# Shaping a minibinder against the loops of a sugar epimerase

A lone histidine sits among the acidic, polar and hydrophobic residues of a site made entirely of loops. The site belongs to bacterial dTDP-4-dehydrorhamnose 3,5-epimerase, here the target of an 84-residue minibinder. However plausible they look, all structures and binding effects below are computed, not measured.

Target sequence: MKWTDGEIHDVDIQPFKVFSDDRGWLAELFRTDEIAPNAYPEMGYLSATKPDVARGPHEHVAQTDRFAFFHGTYQLFLWDARSDSPSSGVRQVLAVGSSNPILITVPPGVVHAYRNIGEEDAFVLNFPDKLFAGPGKKEPVDEIRHEDQPDSPYTLEP

Starting binder: SLSKGKGVKIVNEELEIEIIGILKMIAEQLLDLILRYRDQSPEYQANVVKQYAQMYDKDATAKIEDGYIYLYDSEGNLLAKFKY

Modelled complex:
């Protein structure tokens, strides 16, 4: 499959809204009065990724991810694999982290990966609209994993 | 429960795809995944459909044989058969 570089339909990318004073800074990650009710975050998690390590490519059938990139240096890769999307076949690659802090909403069917290209562990927050493994972690995990396959169409090439 | 209850049957004769006895929403998503990756290796195609089935039945399996991919639930019921 050959990808076209561009912007992906329904992927929302917003810079952090930073409020600064003499003590430092604060940024809101989300507000429920700014999110459609069917996309409200259900949980949050924090991850650390070692230098030269990637997470993904992954996608979800029903879950929307809301990632906050604010620390370190990541290459973020997105592929619109949705058959019915106006941007089907589009790829987007971004440099994100402390020099470009963003909040990004990734809908189901958009394949995503990120690689720490810095020299230290780097943090990412995620606020998905589904509980991982459902209530009590007693349900199946909504994730299709595409990594570690030699003929994958989802290559981490900048 | 992939094969329980009131499943649907989806047949595409041109592409030789048959999805059998699965709830409609699951069957439609499975068809989308089959179509999405039809130009990849049979191993890639089998892995994607297996992972999707395993979201609902962790012991679901996929088999590649004689030019086709077969997807089974944990009870051995055929869920899908498609040419690669």

The starting binder, which is the first running best, meets the site with two helices and the loop between them. Helix 1 reaches target Glu59, Ala81, Ser83 and Tyr154. Helix 2 lies along target Val61 and the stretch from Asp142 to Pro153, which includes the histidine, His146.

## Candidate 1

Gln40Phe and Met55Phe together rank far worse than the start. In the binder's connecting loop, Phe40 keeps the contact with target Pro153 and adds Met1. On helix 2, Met55 lies against target Val61, Asp142, Glu143 and Ile144, whereas Phe55 holds only Val61 and Asp142. Binder Gln29, Leu33 and Gln51 also lose packing, suggesting that a rigid ring fits less well than flexible methionine.

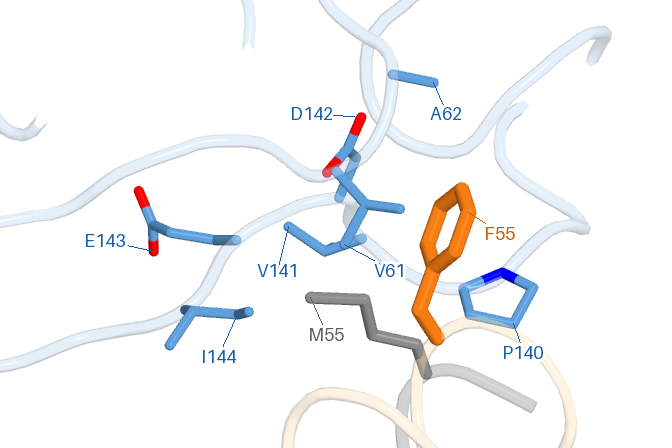
Met55Phe, with the old side chain in gray, the new in orange, and target residues including Val61, Asp142 and Ile144 in blue. Here and below, any dashes link polar atoms that lie close in one sampled model; only those that persist from model to model count as bonds in the text.

## Candidate 2

With Tyr37Trp and Val48Leu, the design is predicted to bind far worse. Tyr37 on helix 1 hydrogen-bonds to target Glu59 and Tyr154 and rests against His146, which Val48 on helix 2 only grazes. The variant cannot be placed reliably. Tryptophan lacks the hydroxyl, and both larger side chains may crowd the histidine.

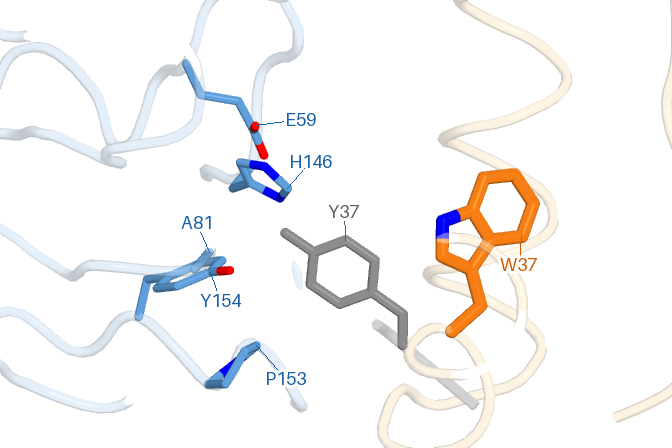
Tyr37Trp laid onto the earlier pose, near target Glu59, His146 and Tyr154.

## Candidate 3

Glu16Gly and Gln29Lys make the modelled interaction stronger, and both are carried forward. Binder position 16, on a strand, has no lasting target contact either way, and Lys29 on helix 1 leans on target Val61 as glutamine does. The contacts do not explain the gain, though a more positive binder may suit this acidic site.

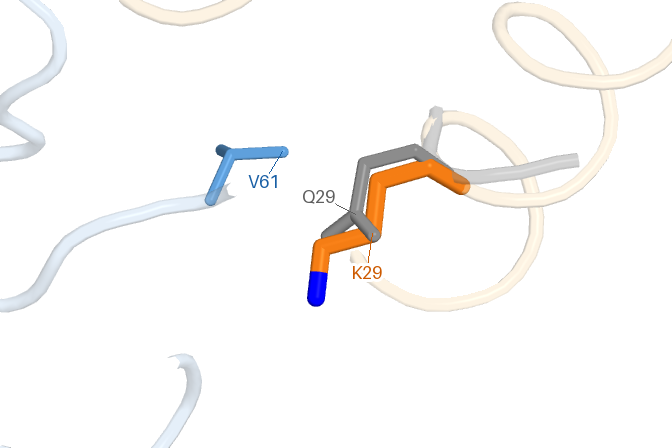
Gln29Lys beside target Val61.

## Candidate 4

Lys29Gln, Leu33Arg, Arg36Met and Gln51Glu are predicted to weaken binding greatly, and no dependable pose emerges. In the running best, Arg36 forms a salt bridge with target Glu59, Leu33 and Gln51 pack against target Ile144, and Gln51 hydrogen-bonds to the backbone of target Arg145. Removing the bridge while putting charges beside a hydrophobic residue plausibly costs more than reverting position 29.

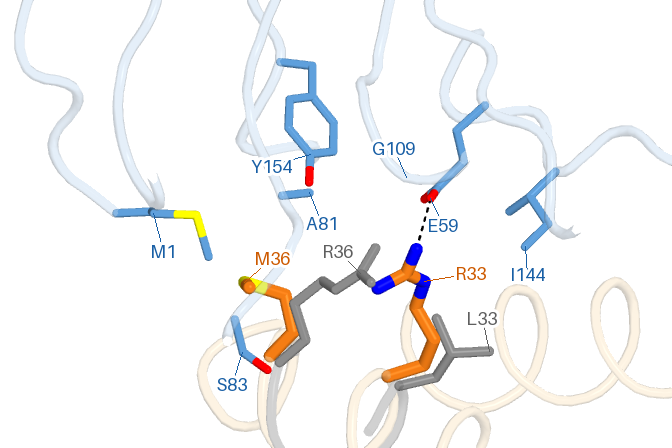
Arg36Met and Leu33Arg, with target Glu59, Ala81 and Ile144.

## Candidate 5

The combination of Tyr37Met, Gln40His, Tyr44Leu and Gln51Arg ranks far worse. Tyr44 on helix 2 normally hydrogen-bonds to target His146 and lies against Gln149, Asp151, Ser152 and Pro153. Methionine and leucine are hydrophobic, but neither offers a tyrosine's flat ring or hydroxyl. That is a likely cause, although the pose is uncertain and the glutamine substitutions may contribute.

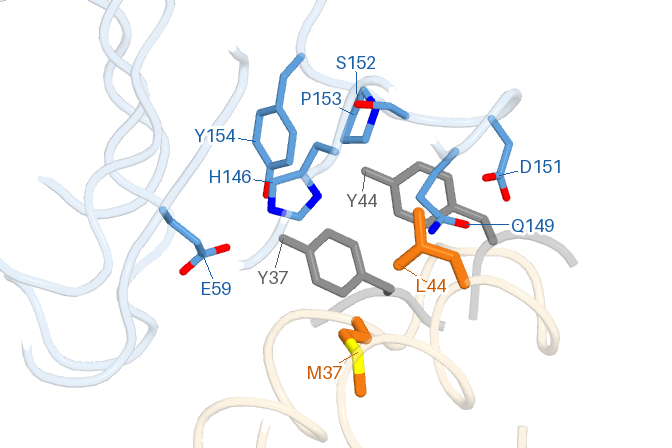
Tyr44Leu and Tyr37Met, with target Glu59, His146, Pro153 and Tyr154.

## Candidate 6

Leu23Asp, Asp32Glu, Gln45Arg and Asn47Ser are predicted to strengthen binding, and all four join the running best. Glu32 on helix 1 keeps the hydrogen bond to target Ser83, perhaps more comfortably with its longer reach. Ser47 on helix 2 gives up asparagine's hydrogen bond to target Gln149, while binder positions 23 and 45 make no persistent contact. Nothing in the contacts clearly accounts for the improvement.

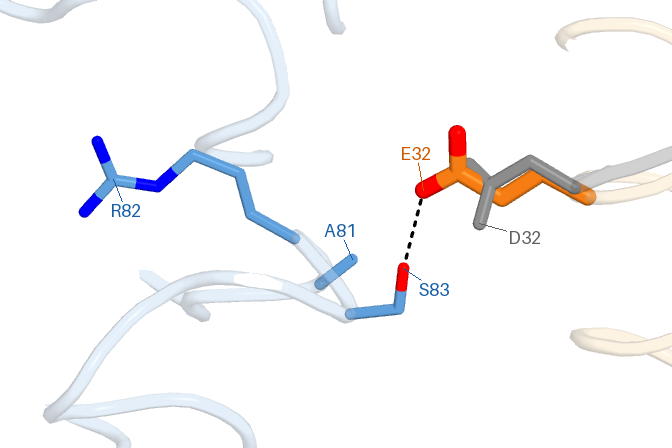
Asp32Glu beside target Ala81, Arg82 and Ser83.

## Candidate 7

After Glu32Gln, Arg36Leu, Tyr44Leu and Tyr56Trp, the modelled interaction gets much weaker. The variant has no trustworthy placement. Leucine can reproduce neither Arg36's salt bridge to target Glu59 nor Tyr44's hydrogen bond to target His146, so each helix probably loses an anchor. Binder Tyr56 only brushes target Val61, and the effect of enlarging it is unclear.

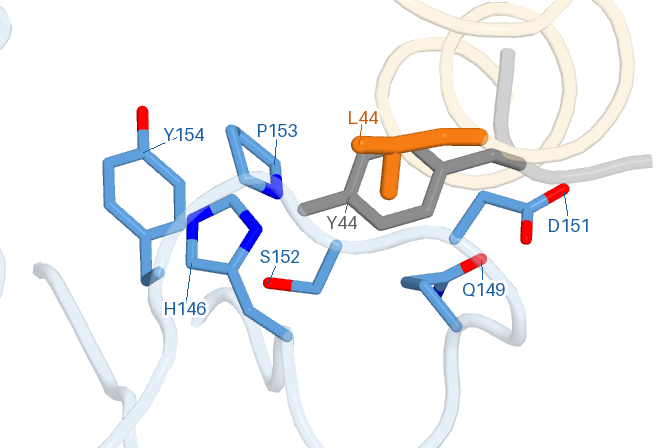
Tyr44Leu among target His146, Gln149, Asp151 and Pro153.

## Candidate 8

Tyr37Glu with Tyr44Ser is predicted to bind far worse. Glu37 loses the hydrogen bonds to target Glu59 and Tyr154 and scarcely reaches the latter, while Ser44 retains only target Gln149. Binder Lys29 and Ser47 gain packing, but Glu32, Leu33 and Arg36 lose contacts. These smaller polar residues apparently cannot fill the space the rings occupy.

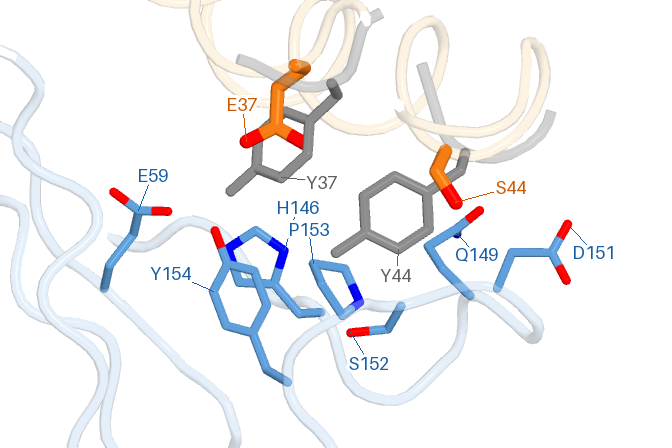
Tyr44Ser and Tyr37Glu, with target Glu59, His146, Gln149 and Tyr154.

## Candidate 9

Tyr37Leu and Tyr44Asp rank far below the running best. Leu37 has no stable target contact, suggesting that hydrophobicity alone is insufficient there. Asp44 touches target Gln149 and hydrogen-bonds to the backbone of Asp151, but it loses His146 and brings its negative charge close to that of Asp151. Binder Ser41 also loses its backbone hydrogen bond to that target aspartate.

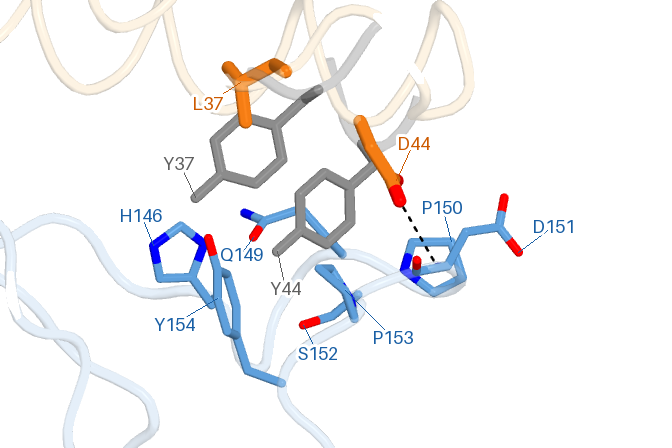
Tyr44Asp and Tyr37Leu, with target His146, Gln149, Asp151 and Tyr154.

## Candidate 10

Glu32Lys and Val48Ser weaken the modelled interaction. Lys32 skims target Ser83 and Asp84 without the former hydrogen bond, and Ser48 loses valine's light touch on target Ile144 and His146. Binder Leu33, Tyr37 and Met55 all lose some packing, so the valine may support its neighbours, though the two substitutions cannot be separated.

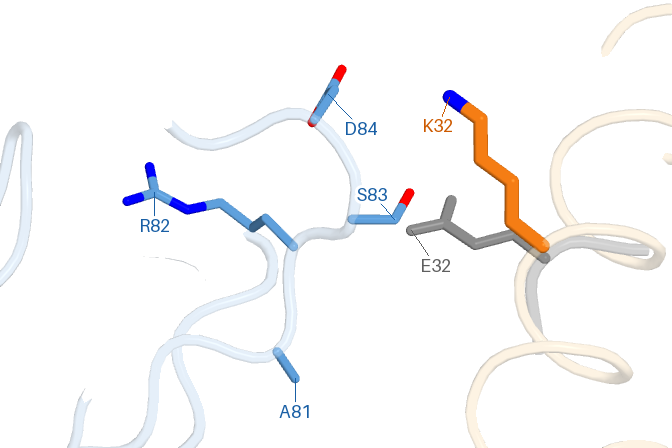
Glu32Lys near target Ser83 and Asp84.

## Candidate 11

Predicted binding is far worse with Arg36Met and Gln40Ser. Met36 still rests on target Met1 and Ala81, but the salt bridge to Glu59 and the hydrogen bond to Ala81's backbone disappear. The short Ser40 leaves target Pro153 and only just reaches Asp151. Arginine's charged tip seems to matter beyond its packing, and the lost loop contact may add to the cost.

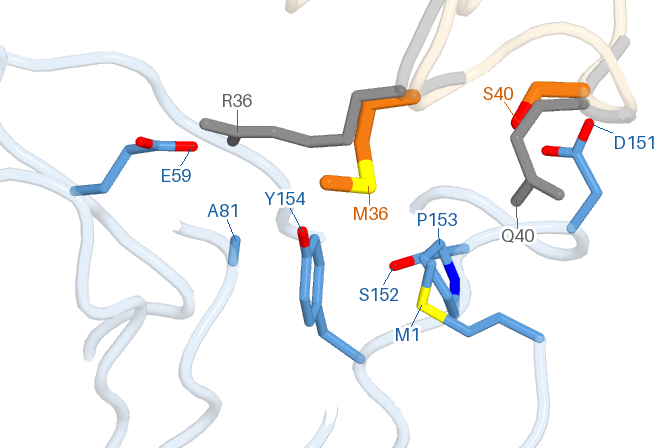
Arg36Met and Gln40Ser, with target Met1, Glu59, Ala81 and Pro153.

## Candidate 12

Gly5Ala and Val49Ile leave the ranking about level, and neither is kept. Binder position 5 lies in a loop and position 49 on helix 2, and neither engages the target steadily before or after. Each substitution adds just one carbon, which the binder appears to tolerate.

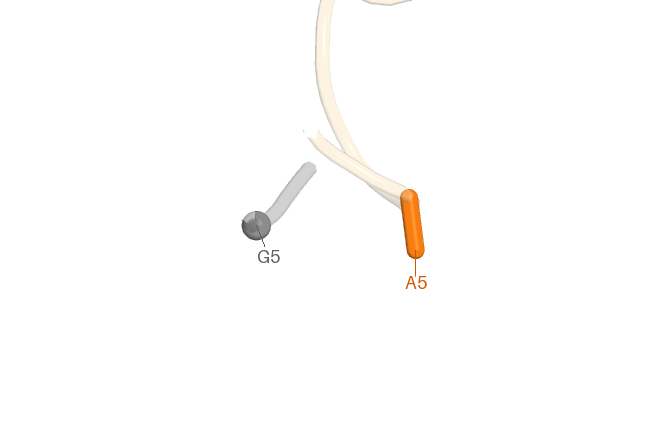
Gly5Ala, with the old binder laid onto the new pose and no target residue close enough to draw.

## Candidate 13

With Met25Glu and Ile26Ser, predicted binding is essentially unchanged, so the running best stands. Both replace hydrophobic side chains on helix 1 with polar ones. The chemical change is considerable, but neither position holds a target contact in either form, which probably explains the indifference.

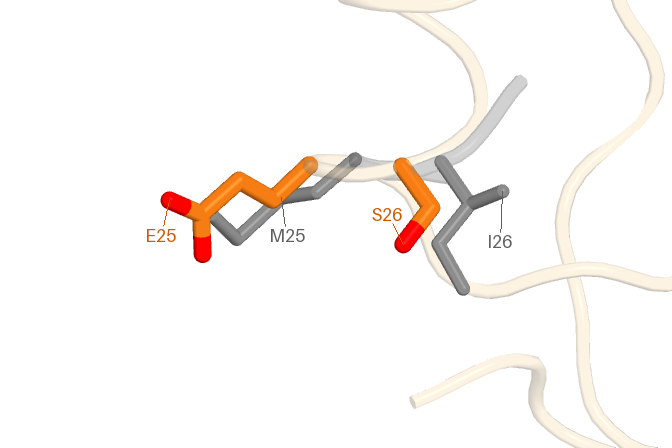
Met25Glu and Ile26Ser, with no target residue near enough to show.

## Candidate 14

The pair Arg36Ile and Tyr56Phe ranks worse. Like methionine, Ile36 preserves packing against target Met1 and Ala81 while forfeiting the polar bonds to Glu59 and the Ala81 backbone. Phe56 on helix 2 loses a faint contact with target Val61. Again, a hydrophobic side chain seems to do only part of arginine's job.

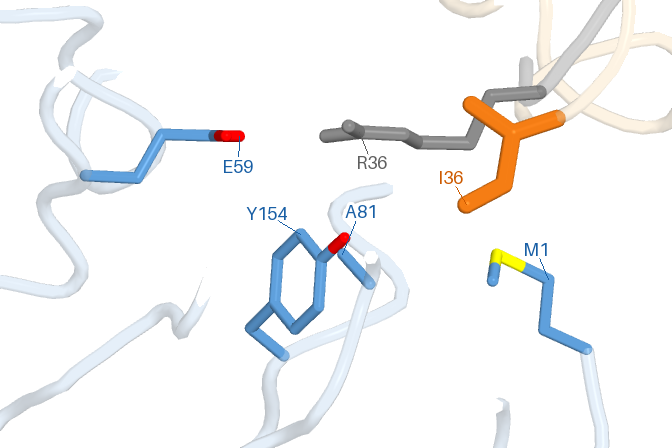
Arg36Ile among target Met1, Glu59, Ala81 and Tyr154.

## Candidate 15

Glu32Asp and Tyr52His are predicted to weaken binding. Asp32 still hydrogen-bonds to target Ser83. On helix 2, Tyr52 packs against target Val61, whereas the smaller His52 merely grazes Val61 and Ile144. A new salt bridge from binder Lys29 to target Glu59 does not compensate. The lost packing may be responsible, although a preference for glutamate at position 32 would also fit candidate 6.

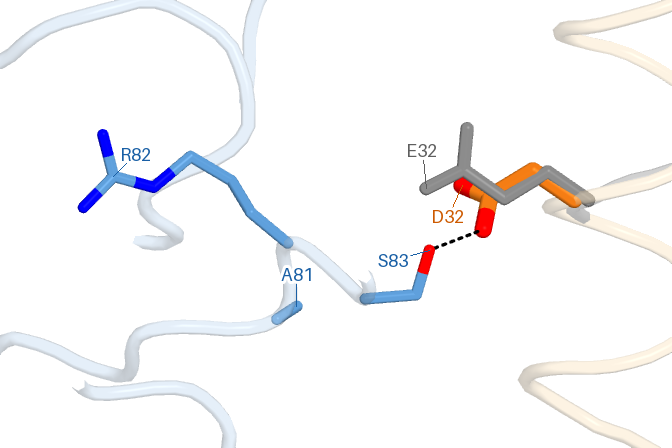
Glu32Asp beside target Ala81, Arg82 and Ser83.

## Candidate 16

Tyr37Val, Ser41Arg, Tyr44Gln and Gln54Val make the modelled interaction far weaker, leaving the pose unresolved. Both rings beside target His146 are removed, along with the loop serine that hydrogen-bonds to target Asp151 through its backbone and side chain. These losses probably outweigh that of Gln54, which hardly meets target Pro140.

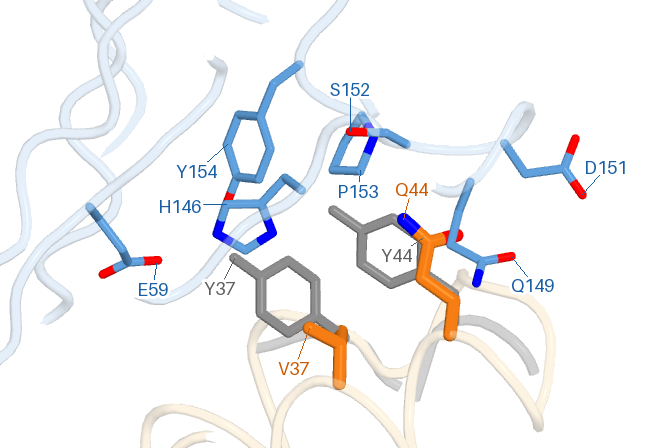
Tyr44Gln and Tyr37Val, with target Glu59, His146, Asp151 and Tyr154.

## Candidate 17

A design carrying Tyr44Asn and Gln51Val ranks far worse, and its placement is uncertain. Asparagine can hydrogen-bond, but is probably too short to reach target His146 while covering the neighbouring loop. Valine's side chain cannot replace Gln51's hydrogen bond to the backbone of target Arg145. Helix 2 may therefore loosen in both places.

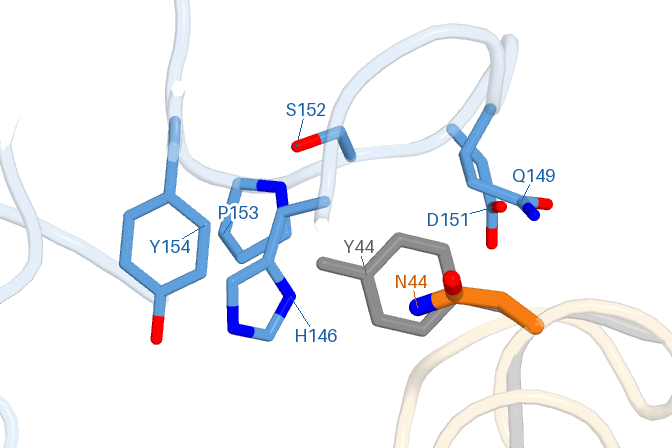
Tyr44Asn laid onto the earlier pose, near target His146, Gln149 and Pro153.

## The final design

Candidate 6 is the best overall and ranks far better than the start, with a confidently predicted interface. It carries Glu16Gly, Leu23Asp, Gln29Lys, Asp32Glu, Gln45Arg and Asn47Ser.

Final binder: SLSKGKGVKIVNEELGIEIIGIDKMIAEKLLELILRYRDQSPEYRASVVKQYAQMYDKDATAKIEDGYIYLYDSEGNLLAKFKY

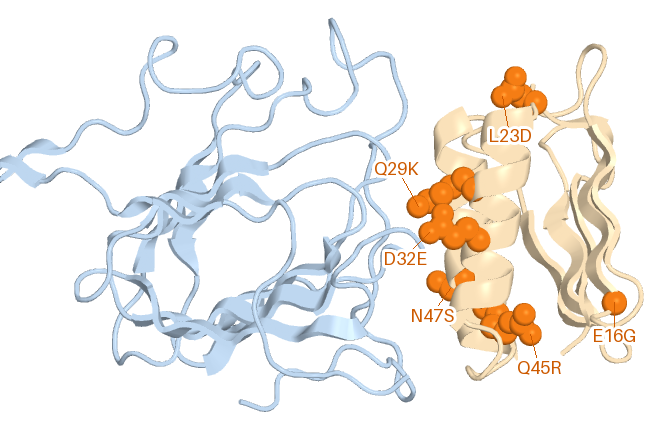
The final complex, with the target in pale blue, the binder in pale orange and side chains that differ from the start as orange spheres.

## What this target wants

The predictions favor tyrosines at binder positions 37 and 44, whose rings pack against the loops and whose hydroxyls can bond to target Glu59, Tyr154 and His146. They also favor arginine at 36, linking target Glu59 and the Ala81 backbone. Every candidate replacing any of these ranks worse, though always with other substitutions present.

Around that core, the favored design keeps hydrophobic Leu33, Tyr52 and Met55 over target Val61 and Ile144, and Gln40 against target Pro153. Binder Glu32, Ser41 and Gln51 supply hydrogen bonds to target Ser83, Asp151 and Arg145, respectively.

The predictions argue against shrinking or enlarging the central tyrosines, making position 36 hydrophobic, placing an acid beside target Asp151, or putting a rigid ring at 55. The predicted gains come from grouped substitutions at the rim or away from the interface, with the core left intact.